Mutating a minibinder against ribosomal protein uL18

The target was the bacterial large ribosomal subunit protein uL18.

Target sequence: MRKQERKTMQARGRRVARVRAKVKGTEQRPRLTVARSLRHISAQLIDDAAGKTLVSASDRDVKAAKGAKPAEVAREVGKEIAKRAIEKNIQYAVFDRRDKKYHGRVKAVADGAREGGLIF

Starting binder sequence: GEEEELYPLSERLKEMFTRMVMEEMRRRGISLKNKYKVFQIARRILRRYGISSPRAIWRVVNGVSEIAAAQ

This is the structural model for those sequences.
């Protein structure tokens, strides 16, 4: 009786290759995460304990100068999410880089959020 | 250590800045419920005194909120 032969799958170990020390946000210190695509950038402050996005902002929410560079737009998105956070009395965040480098547009969002008053 | 770098705002300094922010908001006719404006005014006032720490700014903002809520 051959058991099913291949239940084998050493699948397990590979799946944990991702970010294992994943940052976890709370209501008082939500997780600031940045999502970007080829043409758009947005940010969210997430309360992971409640499973809820507390505030968000995107490039569609900001007024950037015509011809503004992508990093300049990203910085304004950071300022906007900080403004929305302040309106909800959110002072702190924990920055979530996931597997992205802290560079380019992602860094610009974080810089704008700090300039806007978020502490992280 | 606690280092707000500058010497954490003493309670007297926090109270002084809180009053300054409230007076400026009144002079501009802006509601103290507009937290973003309170933050911007607090940041501007503290900057004139060489204080740019977000934690110090937030202490003053919280001070304004406490006084506004006590009324």
């Amino acid at each position: 009786m051959r058991k099913q032969e291949r239940k084998t799958m050493q699948a397990r170990g590979r799946r944990v290759a991702r970010v294992r020390a994943k940052v976890k946000g709370t209501e008082q210190r939500p997780r600031l995460t940045v999502a970007r695509s080829l043409r758009h950038i947005s940010a969210q402050l997430i309360d992971d304990a409640a499973g809820k996005t507390l505030v968000s902002a995107s490039d569609r929410d900001v007024k950037a100068a015509k011809g503004a560079k992508p990093a300049e737009v990203a910085r304004e998105v950071g300022k906007e999410i900080a403004k929305r956070a302040i309106e909800k009395n959110i002072q702190y965040a924990v920055f979530d880089r996931r597997d992205k480098k802290y560079h380019g547009r992602v860094k610009a969002v974080a810089d704008g959020a700090r300039e806007g008053g978020l502490i992280f | 250590g606690e280092e707000e770098e500058l010497y954490p705002l003493s309670e007297r300094l926090k109270e002084m800045f809180t009053r300054m922010v409230m007076e400026e908001m009144r002079r501009r006719g802006i509601s103290l419920k507009n937290k973003y404006k309170v933050f911007q005014i607090a940041r501007r006032i503290l900057r004139r005194y060489g204080i740019s720490s977000p934690r110090a700014i937030w202490r003053v903002v919280n001070g304004v909120s406490e006084i506004a809520a006590a009324q």

Every structure and every change in binding described here was predicted, not measured.

1. Phe39Tyr/Arg43Ile changed two residues in helix 2 of the starting binder, the first parent. Phe39 had rested against target Ile86 and Gly117, and Arg43 had hydrogen-bonded to the backbone of target Glu115. The design was predicted to bind more weakly and was dropped. It had no reliable pose, but isoleucine's side chain cannot donate a hydrogen bond, and the tyrosine hydroxyl may have suited the nonpolar contact poorly.

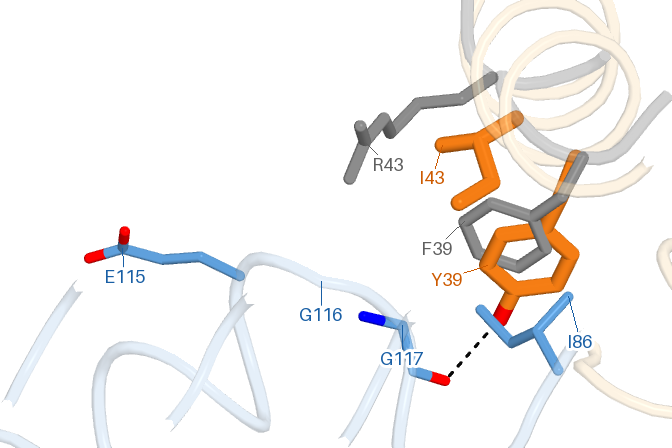
Phe39Tyr/Arg43Ile near target Ile86, Glu115, Gly116 and Gly117, with old side chains gray, new ones orange and target residues blue. Only one of the repeated predictions is pictured each time, with dashes for its possible hydrogen bonds; some don't hold up in repeat predictions, and the text doesn't count them.

2. Tyr36Asp/Arg43Val replaced the same arginine and a helix 2 tyrosine that lay against target Lys83 and Ile86. Predicted affinity fell sharply, and the parent stayed. The modelled complex was uncertain; losing both an aromatic surface and a hydrogen bond donor was a plausible cause.

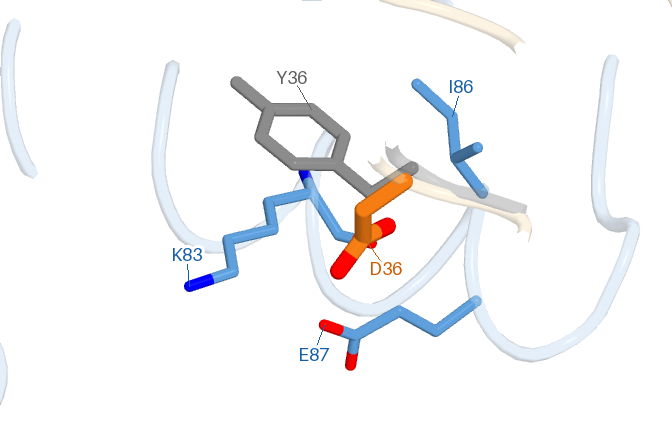
Tyr36Asp laid onto the parent's pose, beside target Lys83, Ile86 and Glu87.

3. Ser31Pro/Phe39His/Arg43Ile/Ser65Val altered two serines with no lasting target contact, in a loop and helix 3, plus the residues facing target Ile86, Gly117 and Glu115. Binding was predicted to weaken, so the design was discarded. No dependable pose emerged. A smaller, more polar ring and the missing arginine may both have contributed.

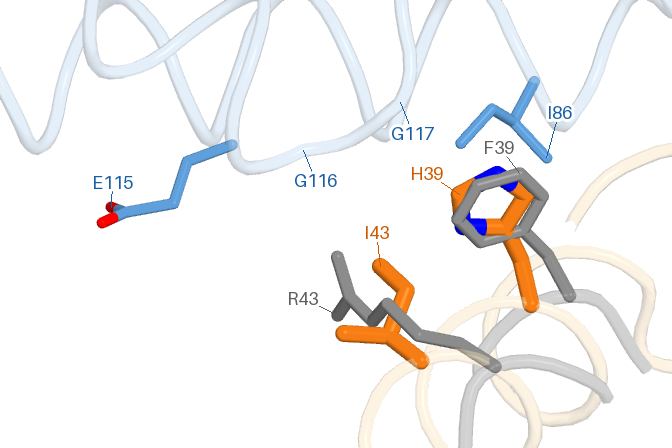
Phe39His/Arg43Ile near target Ile86, Glu115 and Gly117.

4. Lys35Leu/Asn62Gln changed a helix 2 lysine that touched target Ile86 and a helix 3 asparagine that hydrogen-bonded to target Gln91. This design was predicted to bind far more tightly and became the parent. Leu35 lay against target Glu87 and Asn89, while Gln62 held no consistent contact. The new packing seemed the likelier source of the gain, though neither mutation was tested alone.

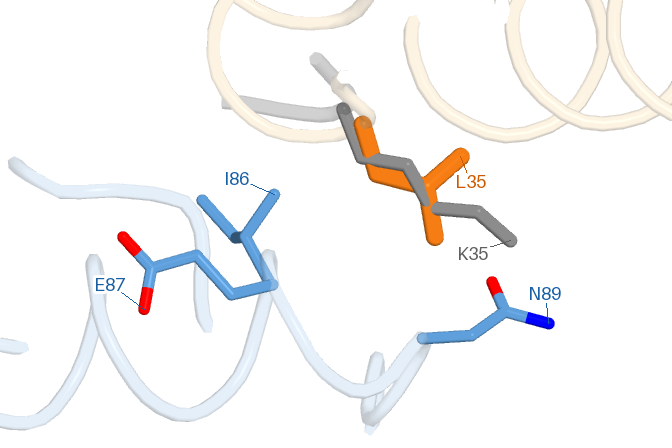
Lys35Leu beside target Ile86, Glu87 and Asn89.

5. Leu35Arg/Pro54Asn replaced the leucine beside target Glu87 and Asn89, and a helix 3 proline that touched target Ile119. Predicted affinity rose, and both mutations were carried forward. Arg35 contacted target Ile86 and Asn89, hydrogen-bonding to the latter, and binder Trp58 also reached that asparagine. Asn54 hydrogen-bonded to the backbone of target Arg114 and Leu118 while touching Gly117 and Ile119. Its small amide, both donor and acceptor, probably suited this exposed backbone, although either mutation could have supplied the gain.

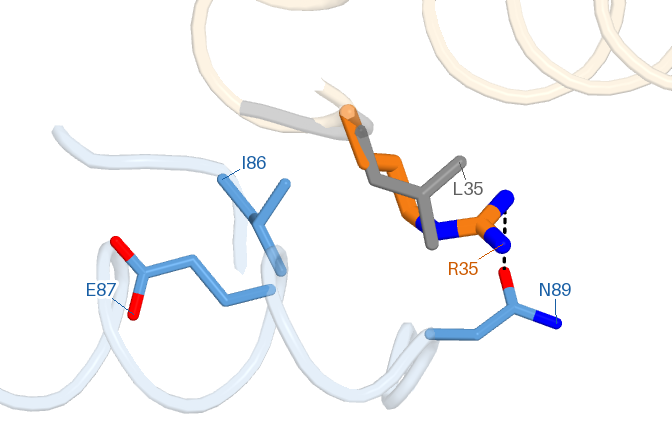
Leu35Arg beside target Ile86, Glu87 and Asn89.

6. Asn54Glu/Arg55Met exchanged that backbone-binding asparagine and its helix 3 neighbor, which leaned on target Ile119. The design was predicted to bind much more weakly, and the parent was kept. Its placement was uncertain, but glutamate is longer and lacks a side-chain donor, so it probably could not reproduce the asparagine's bonds.

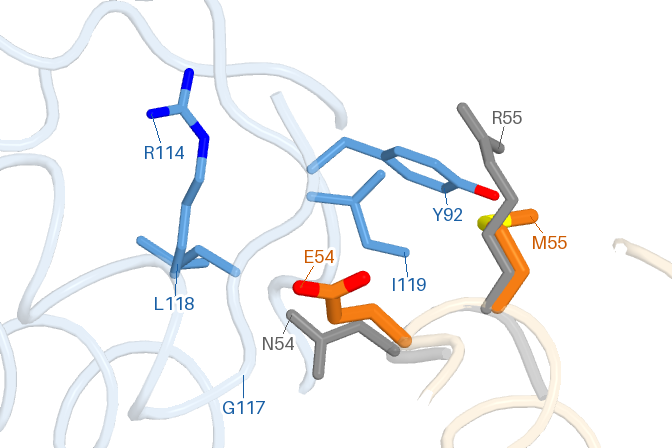
Asn54Glu/Arg55Met laid onto the parent's pose, near target Tyr92, Arg114, Leu118 and Ile119.

7. Tyr36Gln/Arg43Leu/Arg55Val/Gln62Ser spanned helices 2 and 3. On the target, Tyr36 had met Lys83 and Ile86, Arg43 the Glu115 backbone, and Arg55 Ile119, while Gln62 only grazed Gln91. A steep fall in predicted affinity ruled the design out. No trustworthy pose resulted, and the loss may have reflected several contacts being disturbed at once.

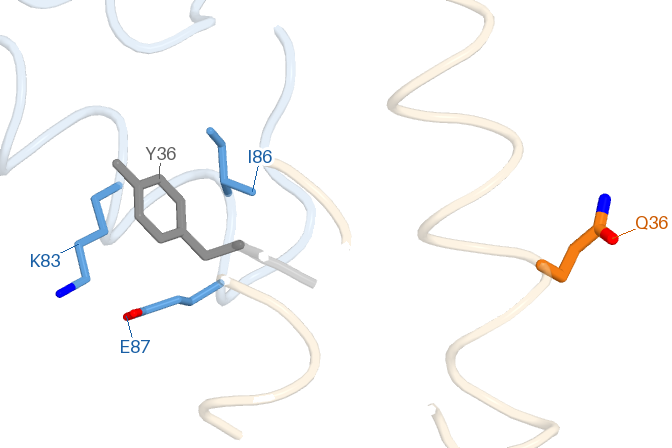
Tyr36Gln laid onto the parent's pose, beside target Lys83, Ile86 and Glu87.

8. Arg35Leu/Trp58Asn removed the arginine at target Ile86 and Asn89, along with a helix 3 tryptophan. Trp58 had covered target Ile86, Asn89, Ile90, Gln91 and Ile119 and hydrogen-bonded to the Gly117 backbone. Predicted binding was far weaker, and the parent remained. Leu35 touched only target Asn89, and Asn58 only target Gln91. Since leucine had served well in design 4, losing the broad indole ring was probably the main cost.

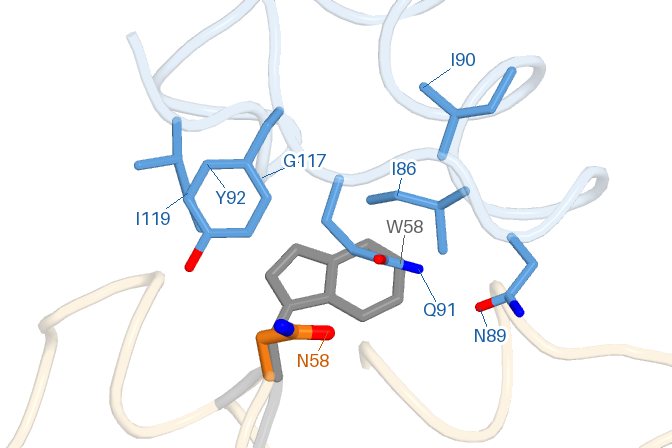
Trp58Asn among target Ile86, Gln91, Gly117 and Ile119.

9. Glu2Gly/Phe39Asp paired a loop position lacking regular target contact with the ring that sat on target Ile86 and Gly117. Predicted affinity fell steeply, and neither mutation was kept. The complex could not be modelled reliably, but a carboxylate would likely be costly to bury against that nonpolar patch.

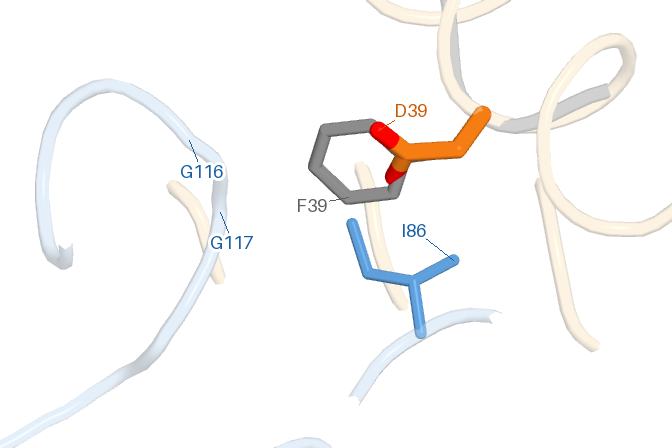
Phe39Asp laid onto the parent's pose, near target Ile86, Gly116 and Gly117.

10. Tyr7Ile/Asn54Pro/Trp58Arg/Gln62Arg changed a loop tyrosine with no stable contact and the glutamine that brushed target Gln91. It also removed Asn54 and Trp58, which both bonded to target backbone and touched target Ile119. The design was predicted to bind far more weakly and was set aside. With no clear pose, the simplest inference was that helix 3 had lost its main anchors.

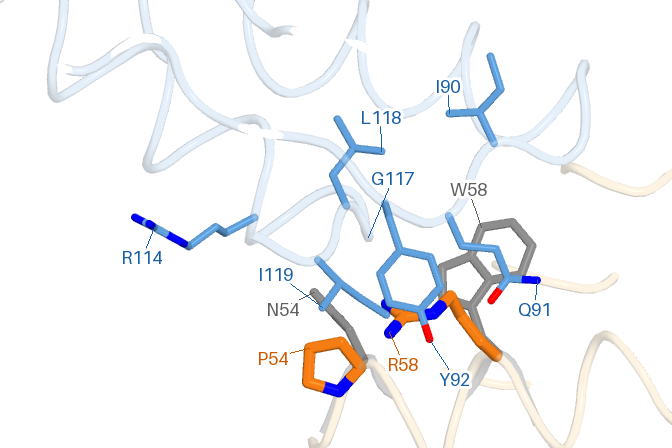
Asn54Pro/Trp58Arg laid onto the parent's pose, near target Gln91, Arg114, Gly117 and Ile119.

11. Arg43Ser/Asn54Leu replaced the side chains that bonded to the target backbone at Glu115 and at Arg114 and Leu118, respectively. Predicted affinity dropped markedly, leaving the parent in place. The pose was unresolved, but serine was probably too short to reach, and leucine's side chain cannot form hydrogen bonds.

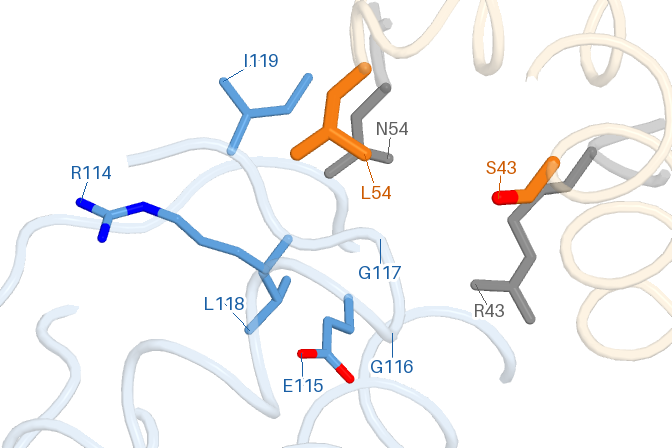
Arg43Ser/Asn54Leu near target Arg114, Glu115 and Leu118.

12. Asn54Pro/Trp58Leu altered the pair that held the target loop from Gly117 to Ile119. Much weaker binding was predicted, and the design was dropped. No convincing pose was found. Proline had been compatible with the starting interface, suggesting that leucine, although hydrophobic, could not stand in for tryptophan's flat ring and donor. Losing the asparagine may have added to the cost.

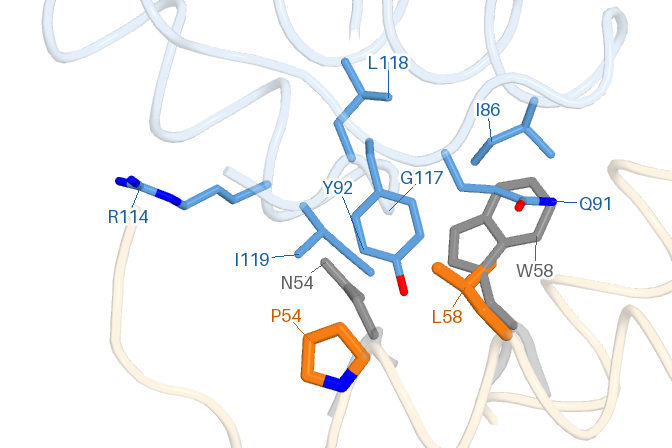
Asn54Pro/Trp58Leu near target Ile86, Gln91, Gly117 and Ile119.

13. Ser31Pro/Phe39Asn/Asn54Pro/Gln62Asn changed the noncontacting loop serine, the ring on target Ile86 and Gly117, the amide at target Arg114 and Leu118, and the glutamine skimming target Gln91. Predicted affinity fell far below that of the parent, which was retained. The geometry was uncertain, but losing ring packing and backbone bonds together could account for the fall.

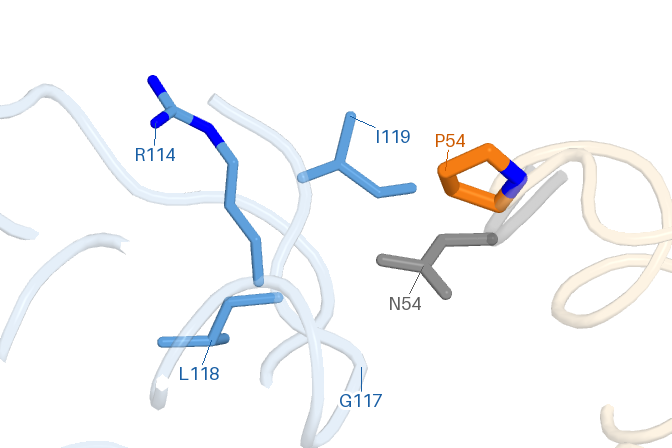
Asn54Pro laid onto the parent's pose, beside target Arg114, Gly117, Leu118 and Ile119.

14. Phe17Leu/Trp58Arg combined a helix 1 position without persistent target contact and the tryptophan spanning target Ile86, Ile90 and Ile119. The design was predicted to bind much more weakly and went no further. It lacked a reliable pose. A charged, flexible arginine probably matched those isoleucines poorly, though an effect of Phe17Leu on the binder's fold could not be excluded.

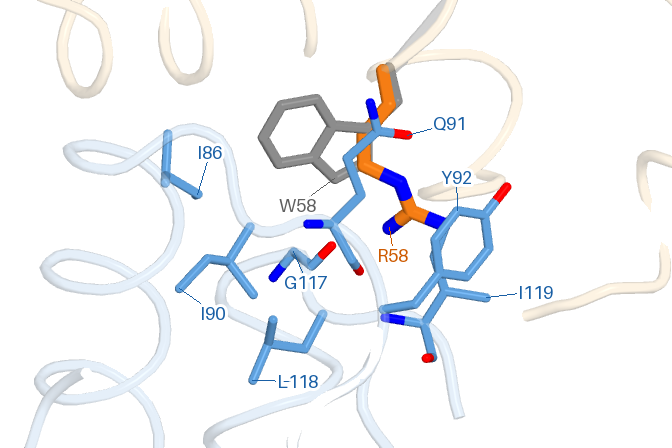
Trp58Arg laid onto the parent's pose, among target Ile86, Ile90, Gln91 and Ile119.

15. Phe39Trp/Arg55Met enlarged the ring on target Ile86 and Gly117 and removed the charge from the residue on target Ile119. Predicted affinity fell sharply, so the parent stayed. Both new residues kept those contacts, and Trp39 added target Gly116. Elsewhere, Arg43 lost its bond to target Glu115, Arg35 left target Ile86, and Trp58 left target Asn89. The bulkier ring may have displaced its neighbors, although Arg55Met, also present in design 6, may have carried its own cost.

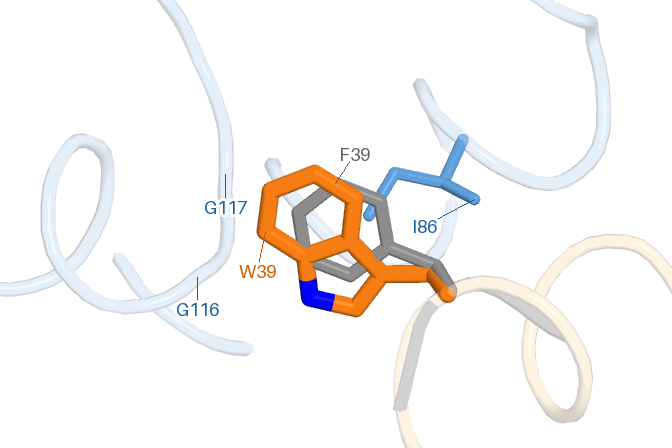
Phe39Trp against target Ile86, Gly116 and Gly117.

16. Glu4Asp/Tyr7Glu/Arg43Lys/Gln62Asn changed two loop residues without lasting contacts, the arginine bonded to target Glu115, and the glutamine grazing target Gln91. The design was predicted to bind more tightly and replaced the parent. Lys43 preserved the backbone bond, and Asn62 regained its original bond to target Gln91, while Asp4 and Glu7 stayed unengaged. Target Asn89 lost its bond to Arg35 and its contact with Trp58. The restored bond may have helped, but this trade of contacts did not clearly explain the gain.

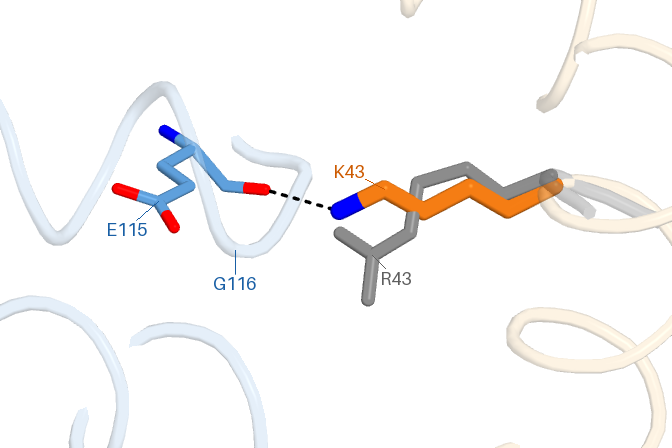
Arg43Lys beside target Glu115 and Gly116.

Design 16 was the best overall, with a confidently modelled interface and far tighter predicted binding than the start. Its net mutations were Glu4Asp/Tyr7Glu/Lys35Arg/Arg43Lys/Pro54Asn.

Final binder sequence: GEEDELEPLSERLKEMFTRMVMEEMRRRGISLKNRYKVFQIAKRILRRYGISSNRAIWRVVNGVSEIAAAQ

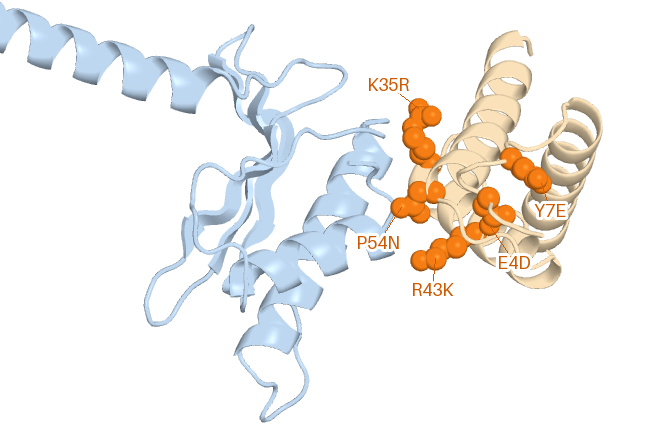
The final complex, with the target pale blue, the binder pale orange and side chains that differ from the start as orange spheres.

The predictions favored a binder that covered the target's nonpolar patch with aromatic rings. Trp58 made the broadest contact, spanning target Ile86, Ile90, Gln91 and Ile119 and bonding to the Gly117 backbone. Phe39 covered target Ile86 and Gly117, and Tyr36 lay along target Lys83 and Ile86.

Around those rings, the predictions favored polar side chains of suitable reach: asparagine at 54 for the backbone of target Arg114 and Leu118, lysine or arginine at 43 for the backbone of target Glu115, and arginine at 55, which in the final model touched target Ile119 and bonded to target Tyr92. Positions 35 and 62 were more accommodating. Leucine or arginine served at 35 beside target Asn89, and either amide served at 62, though only asparagine bonded to target Gln91.

The changes to avoid, judging by predicted affinity, were replacing any of the three rings, even with another aromatic at 39, putting short or nonpolar residues at 43, and giving up Asn54 or Arg55. Because mutations always came in groups, these preferences were inferred from patterns across designs.